# Shaping a helical minibinder against a DUF3256 protein

A tryptophan in a loop is the landmark of this site on a DUF3256 family protein from *Porphyromonas*. Nearby lie a proline and tyrosine loop and strands bearing leucine and valine. An 85-residue minibinder meets this surface with its first and third helices.

Target sequence: MHLKSRYLLIVLLAFICRSLVAQERAALEQLYQPILERPLGVAPAVSDSVWEQLLQKALDAPETTVTLQTKAQDSLEMRIDKARLRCTISISGLLTYELLLAPWRTQGEQPLLQITTLEQPYRVSQLTAFLPKQEKQWVLDATIPYTDWLIHTKEKEPVLSPSESLLSQLAKMPLVLTFATEQGRRAVRICATPSLEGWTTKEETKRIESLISTSPLSYQLTRRGILKRIK

Starting binder: MPSVKSLIKTMKRVFSLMPADNEDAKELFDEKLSEAVADLQEELEKSAGEDSEEELEEKAEPKLLKFFVNIFFYFIDELARKRAR

Predicted starting complex, target first:
Amino acid sequence: MHLKSRYLLIVLLAFICRSLVAQERAALEQLYQPILERPLGVAPAVSDSVWEQLLQKALDAPETTVTLQTKAQDSLEMRIDKARLRCTISISGLLTYELLLAPWRTQGEQPLLQITTLEQPYRVSQLTAFLPKQEKQWVLDATIPYTDWLIHTKEKEPVLSPSESLLSQLAKMPLVLTFATEQGRRAVRICATPSLEGWTTKEETKRIESLISTSPLSYQLTRRGILKRIK
Amino acid sequence: MPSVKSLIKTMKRVFSLMPADNEDAKELFDEKLSEAVADLQEELEKSAGEDSEEELEEKAEPKLLKFFVNIFFYFIDELARKRAR
Repeated sequence: MHLKSRYLLIVLLAFICRSLVAQERAALEQLYQPILERPLGVAPAVSDSVWEQLLQKALDAPETTVTLQTKAQDSLEMRIDKARLRCTISISGLLTYELLLAPWRTQGEQPLLQITTLEQPYRVSQLTAFLPKQEKQWVLDATIPYTDWLIHTKEKEPVLSPSESLLSQLAKMPLVLTFATEQGRRAVRICATPSLEGWTTKEETKRIESLISTSPLSYQLTRRGILKRIK
Repeated sequence: MPSVKSLIKTMKRVFSLMPADNEDAKELFDEKLSEAVADLQEELEKSAGEDSEEELEEKAEPKLLKFFVNIFFYFIDELARKRAR
């Protein structure tokens, strides 16, 4: 009786481990297939063979940033985090792409989440979702209001008395986005930071800095496609 | 201090990372950039007698950056739409 129970437990544990490995491999394939197809707006001067070489180097050296240089002297960098199903791609320090496989399904597949960051001449990010099998893509970051960064008084009201021009600039305040290191089971966490250097004049920036914090804030994204502030 | 000329050079460098088969987009970008620079130059000439050159350049930089950010992501979204077919 006891030997049969222990044998069955060992077999069950082995079966569960095999299932987890197969699930991880399938999810990893979903992560890098879109990279090879280049639907993400990555530079066309990079040939398919260069992308394949870069991807292979990154897969062979996980957790390590690998680099290739193109004929046009652009530096391509990639880092794959297999355990977290994340990938970062950088092109010559001008563009950065962060890719993360969402922990939910939309229309039968897991969306690939992408943060595109323009690094120069100005740092700003855009968050998109991509359904590889359906070849659909949409922008997600339009719902983060600048009012989340307002400095509040003792009476919990923002100290903001801006001109209409300044309000218009704040309504379009650029953000730098990154995927948080720690992620939820059914949600993705994103850090958002105001990016004001160069967006406003130095005088306007000083006025804005007295009104808003520039500290990063955390947001949660779920299958509903809405970013909600956390902590 | 980076000049407006240096910013435009960087903007063109970043835009050149777009797909090479997008010659219409490159021509439209150059046209829109020329229009934005011309509009900005006209605006600066109207105020030149009141401001120093340093003050005029400080006002120009944010306007060009906002223009570039808007048109860059517009073209990124346009490319994604074409590939989604």

All structures and outcomes described here are computed, and none has been measured. Each candidate is built from the best design so far, called the template, and compared with it. Substitutions are always in the binder.

## Helix 3 and the tryptophan loop

The first candidate carries E58D and L65N. In helix 3, E58 lies against target T201 and K202 and hydrogen-bonds to the K202 backbone, while L65 rests on target Y122 and G198. Computed binding goes up, and this becomes the template. D58 keeps the glutamate's contacts. N65 sits against target P121 and Y122 and adds a hydrogen bond to the G198 backbone. A small polar side chain may suit this exposed backbone, though either substitution could be responsible.

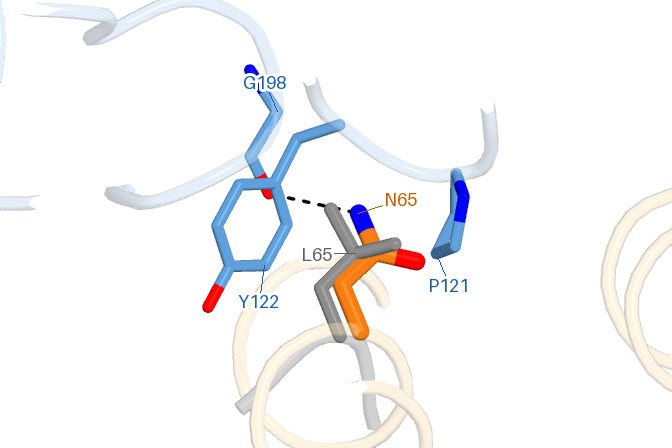
L65N beside target P121, Y122 and G198, with the old side chain in gray, the new one in orange and target residues in blue. These views use one predicted model apiece and draw its polar contacts as dashes; the text goes by what most predictions agree on, which may be fewer bonds.

Next come K66E and A80G. K66 lies along target W199 and hydrogen-bonds to its backbone and to Q169, and A80 touches target Q137. The pair is expected to hurt. E66 loses those bonds and only grazes target Y122 and K172, while G80 barely reaches the target. Glutamate cannot donate hydrogen bonds as lysine does, and glycine may also weaken the helix.

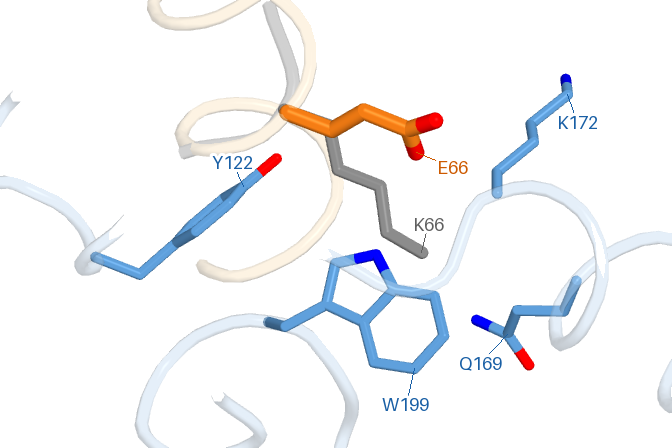
K66E with target Y122, Q169, K172 and W199.

Another candidate combines D58Y, K66N, F72K and F73Y. D58 and K66 hold the region around target W199, F72 covers target L95 and L118, and F73 meets target T116, L118 and Q126. Computed binding drops sharply, and no reliable arrangement of the complex emerges. Placing a charge against leucines is a plausible cost, but the blame cannot be divided.

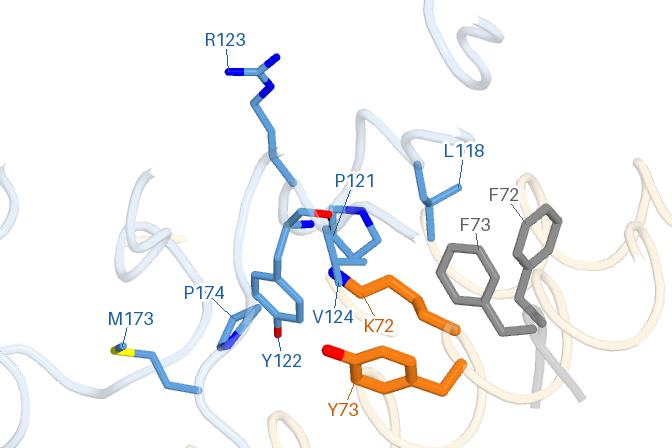
F72K and F73Y near target L118, P121, Y122 and V124.

P19K, N65R, F68E and V69M follow. P19, in helix 1, touches target P39, and N65 bonds to the target G198 backbone. F68 and V69 both rest on target L118 and P121, with V69 also reaching Y122 and V124. The set is expected to hurt badly, and the binder's placement becomes uncertain. Charged side chains probably fit poorly on this largely nonpolar patch.

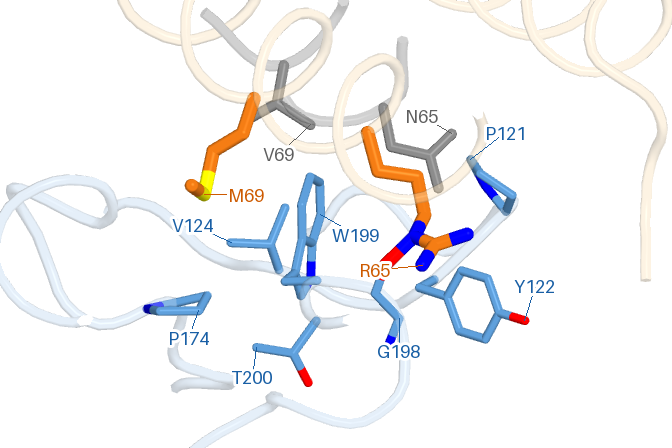
N65R and V69M near target P121, Y122, V124 and W199.

K66M, F68I, V69L and R83Q alter the lysine on target W199, the same two nonpolar residues, and an arginine touching target P39. Computed binding falls steeply, again without a dependable pose. Methionine cannot supply the lysine's hydrogen bonds, and positions 68 and 69 may need a particular shape as well as nonpolar character.

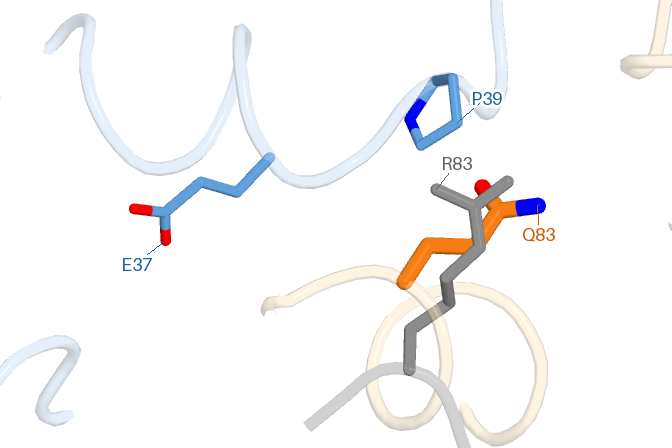
R83Q with target E37 and P39.

The next candidate tries A20T, N65S and A80V. A20, in a loop, brushes target P44, N65 bonds to the target G198 backbone, and A80 meets target Q137. Computed binding is essentially unchanged, so the template stays. T20 makes no lasting contact, V80 still meets Q137, and S65 keeps target P121 and Y122 without the hydrogen bond. That bond therefore seems dispensable.

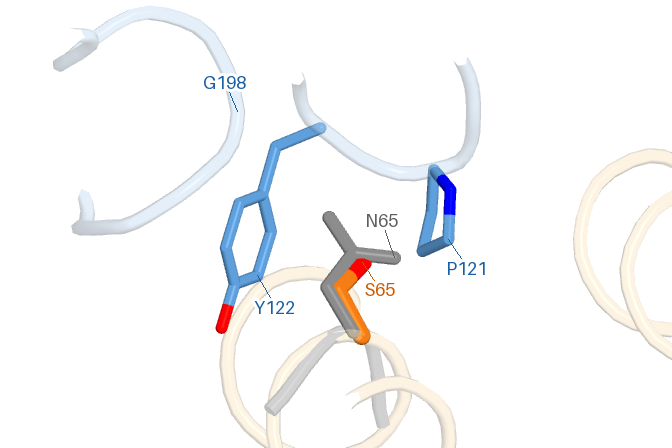
N65S with target P121, Y122 and G198.

## Helices 1 and 3 across the site

V14L and M18A both fall in helix 1, where V14 sits on target L94 and M18 grazes target P44. Together they are expected to hurt. L14 reaches target L94 and L95, but binder L17 loses both, and A18 has no steady partner. The larger leucine may displace its neighbor, or the methionine may be missed.

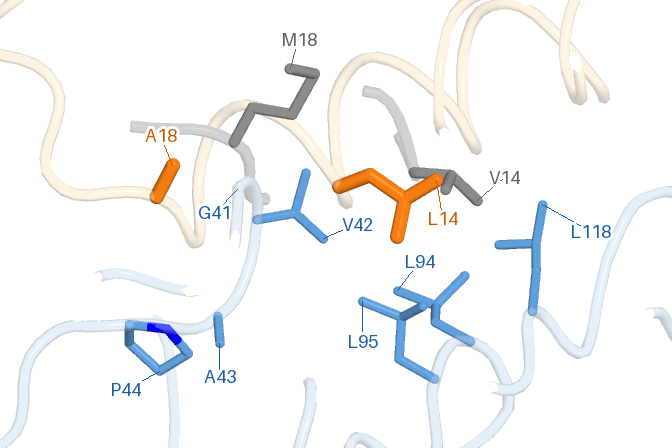
V14L and M18A near target P44, L94, L95 and L118.

R13K, P62V, K66R and I76L span both helices. R13 forms a salt bridge with target D74, bonds to S92 and touches L94. P62 lies on target W199, T200 and T201, K66 bonds to target Q169 and the W199 backbone, and I76 touches target L40. Computed binding rises, and all four substitutions enter the template. K13 keeps the salt bridge, V62 and R66 preserve their predecessors' contacts, and L76 moves to target G41. The contacts do not explain the gain, although replacing a proline may steady helix 3.

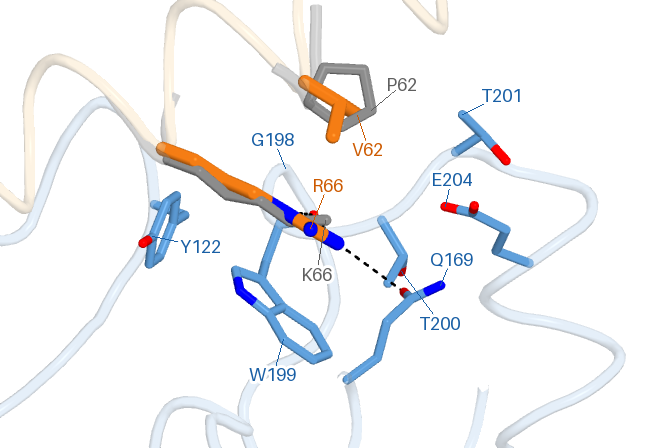
K66R and P62V with target Q169, W199, T200, T201 and E204.

T10I and L17V return to helix 1. T10 touches target Q120, and L17 covers target I91, L94 and L95. Computed binding goes down. I10 keeps Q120, but binder M11 loses target P121. V17 gives up L94 while gaining a backbone-to-backbone hydrogen bond with target A43. These shifts do not single out either substitution.

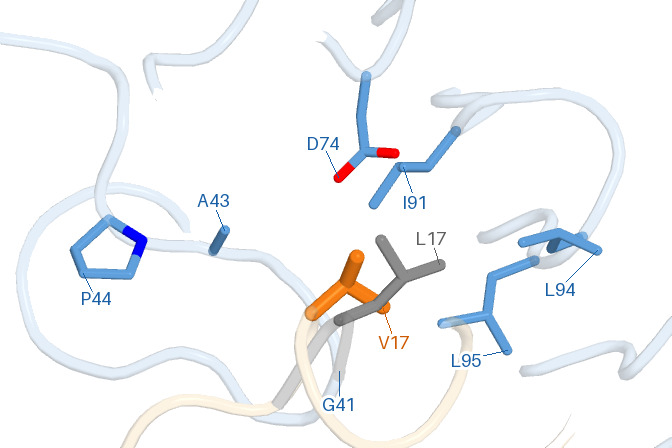
L17V with target A43, I91, L94 and L95.

D58S, V62L, N65L and F72H run along helix 3. The original residues contact, respectively, target T201 and K202, W199 through T201, P121, Y122 and G198, and L95 and L118. A large loss of computed binding results, with no trustworthy pose. The starting binder accommodated L65, so that residue alone is an unlikely explanation. A more polar ring at 72 or a poorer fit along the tryptophan loop may contribute.

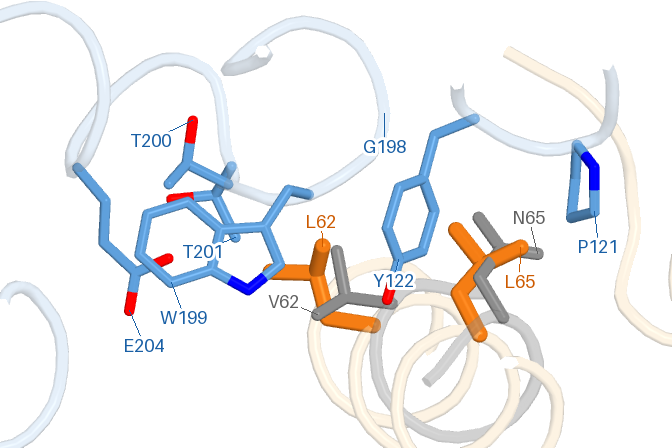
V62L and N65L near target Y122, G198, W199 and T200.

M18A is now paired with Q41L. M18 only skims target P44, and binder Q41, in helix 2, has no stable contact with the target. This candidate is expected to hurt. Both positions remain peripheral, while binder V69 loses target L118 and binder L76 gains target L40. The contacts offer little explanation, so the effect may lie within the binder's own fold.

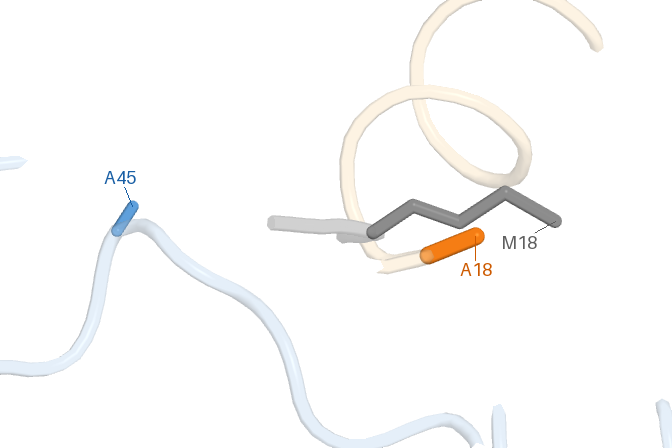
M18A with target A45.

Another candidate joins L17V, P19V and F73Y. L17 covers target I91, L94 and L95, P19 brushes target A43 and P44, and F73 rests on target L118, V124 and Q126. The combination is expected to help and becomes the template. V17 keeps I91 and L95, V19 has no steady contact, and Y73 keeps V124 and Q126. Binder L7 and T10 gain target P121 as N65 and V69 lose it, suggesting that the helices settle differently. L17V also appeared in a candidate with lower computed binding, so its effect may depend on its companions.

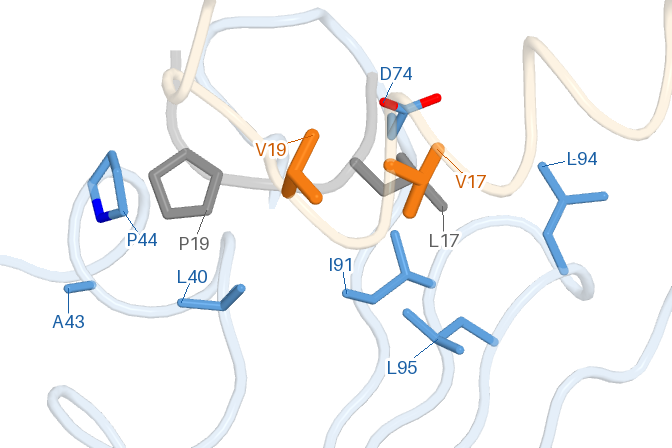
L17V and P19V near target A43, P44, I91 and L95.

## The central strands and the margins

A20H, R66L, F68S and F72V are tried together. A20 grazes target G41. R66 bonds to target Q169 and the W199 backbone and, in this template, forms a salt bridge with E204. F68 covers target L118 and P121, while F72 spreads over target T116, L118 and V124 through Q126. Computed binding goes down a long way. H20 reaches target P44, but L66 touches only target Y122, S68 keeps only P121, and V72 loses steady contact. Removing the polar anchor and both rings probably costs more than the small gains repay.

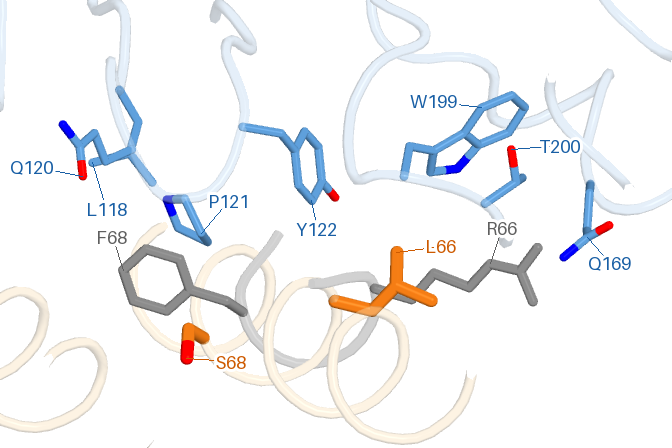
R66L and F68S near target L118, P121, Y122, Q169 and W199.

M18A next accompanies E54D and K59R. M18 now rests on target L95, while in helix 3 E54 forms a salt bridge with target K202 and K59 skims target T201. The substitutions are expected to hurt. The binder shifts, A18 barely meets target A45, and R59 remains marginal. D54, perhaps too short, loses its salt bridge, and those of binder K13 and R66 also disappear.

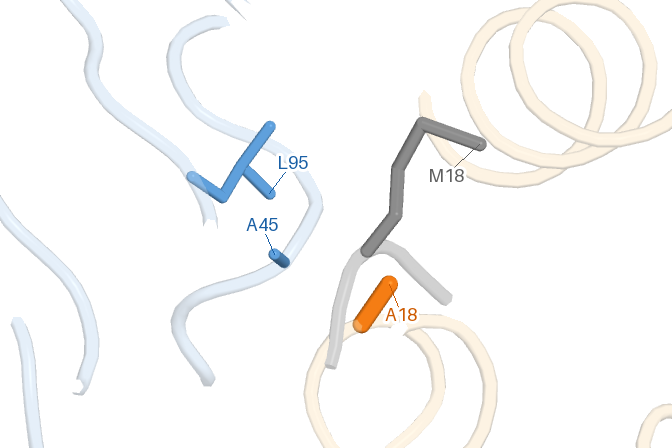
M18A with target A45 and L95.

T10I and M18A replace a threonine on target Q120 and P121 and the methionine on target L95. Computed binding declines. Both new residues only graze the target, and binder V17 also loses L95. Every candidate containing either substitution has lowered computed binding, which suggests keeping T10 and M18, although neither has been changed alone.

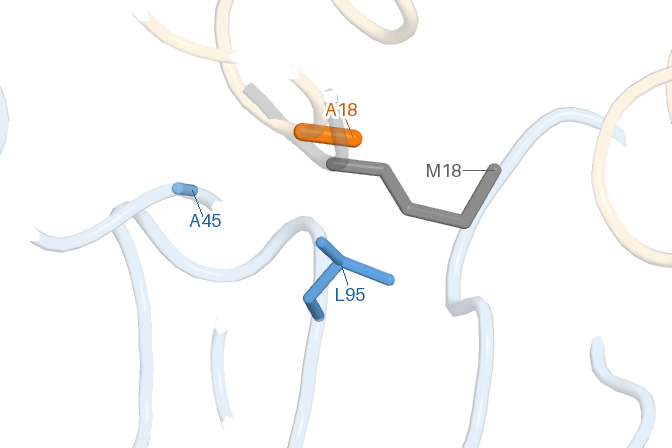
M18A alongside target A45 and L95.

K5E, E61I, Y74K and A80Q concern the margins. Binder K5 and Y74 have no steady target partners, E61 brushes target Y122 and G198, and A80 touches target Q137. Computed binding holds level, and the template is retained. E5 and K74 stay clear, I61 meets Y122, and Q80 adds target T128 and a hydrogen bond to the A129 backbone. Contacts lost by binder F72 and R83 may offset these additions.

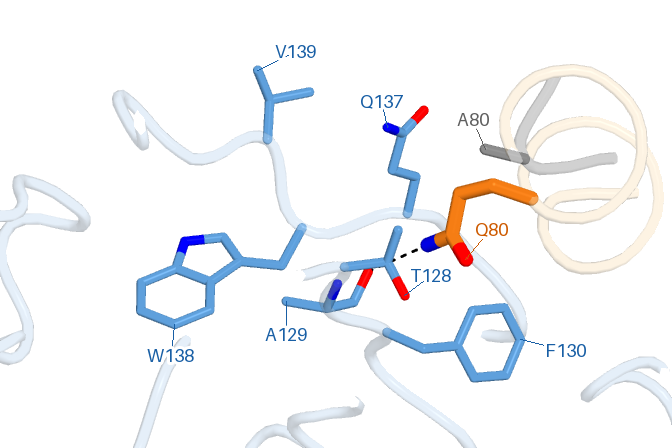
A80Q with target T128, A129 and Q137.

In the candidate with S16R, Y73F and R85Q, only Y73 starts with steady contacts, to target V124 and Q126. Computed binding scarcely moves, leaving the template in place. R16 takes over the salt bridge to target D74 from binder K13, F73 meets target T116 and Q126, and Q85 grazes target E135. The salt bridge is apparently exchanged with no net gain, and the tyrosine hydroxyl seems unnecessary.

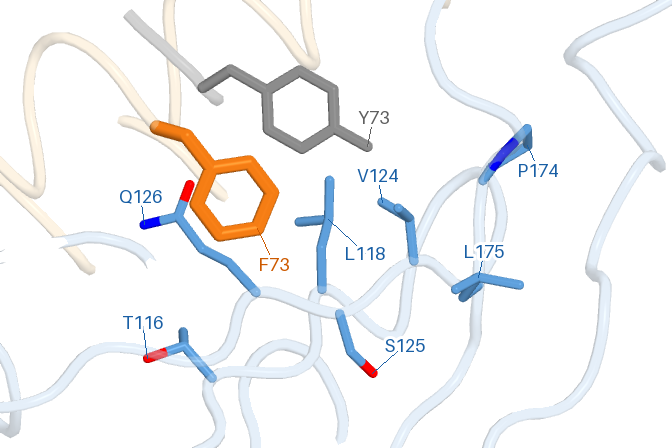
Y73F with target T116, L118, V124 and Q126.

V62D, F72Y and F75D alter the valine on target W199 through T201, the ring across the target's strands, and a phenylalanine with no steady target contact. They are expected to hurt severely. D62 keeps only T201, and binder D58 loses its hold on target T201 and K202. Y72 gains hydrogen bonds to the target T116 and Q126 backbones, and D75 stays out of contact. Aspartate probably suits the tryptophan surface poorly, and losing F75 may disturb the binder's fold.

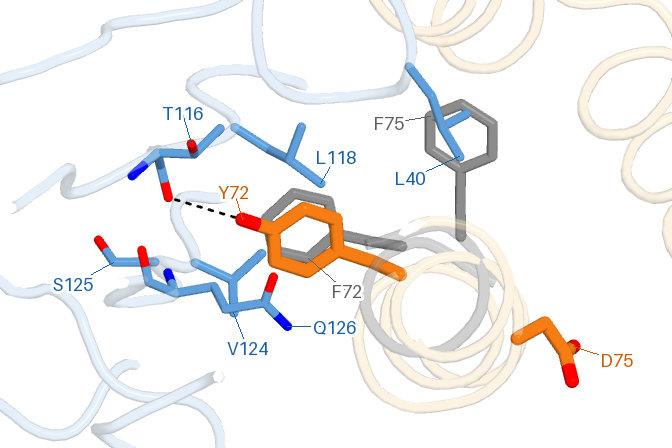
F72Y and F75D near target T116, L118, V124 and Q126.

## What the target favors

The best design is the template carrying R13K, L17V, P19V, E58D, P62V, L65N, K66R, F73Y and I76L. Its computed binding is far above that of the starting binder, and its interface is predicted with confidence.

Final binder: MPSVKSLIKTMKKVFSVMVADNEDAKELFDEKLSEAVADLQEELEKSAGEDSEEELEDKAEVKLNRFFVNIFYYFLDELARKRAR

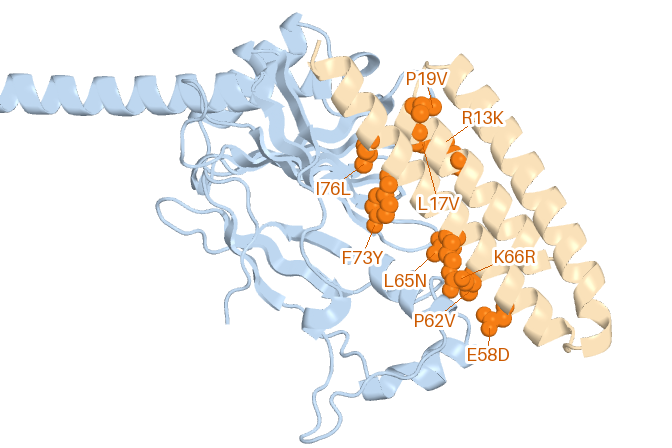
The final complex, with the target in pale blue, the binder in pale orange and side chains that differ from the start as orange spheres.

Because substitutions came in groups, the preferences at individual positions are inferences. Around target W199, the predictions favor a compact nonpolar residue at binder position 62, a small polar one at 65, and arginine or lysine at 66 to donate hydrogen bonds. Acidic residues at 54 and 58 complement target K202.

Over target L118, P121 and V124, they favor phenylalanine at binder positions 68 and 72, valine at 69, and phenylalanine or tyrosine at 73. In helix 1, they favor threonine at 10, a positive charge near target D74, and nonpolar residues at 14, 17 and 18 against target I91, L94 and L95.

The predictions argue against charges in the nonpolar center, loss of the positive side chain at 66, replacement of the rings at 68 and 72, and trimming M18 to alanine. Marginal positions such as 20 and 80 appear more tolerant, but extra contacts there bring no evident gain in computed binding.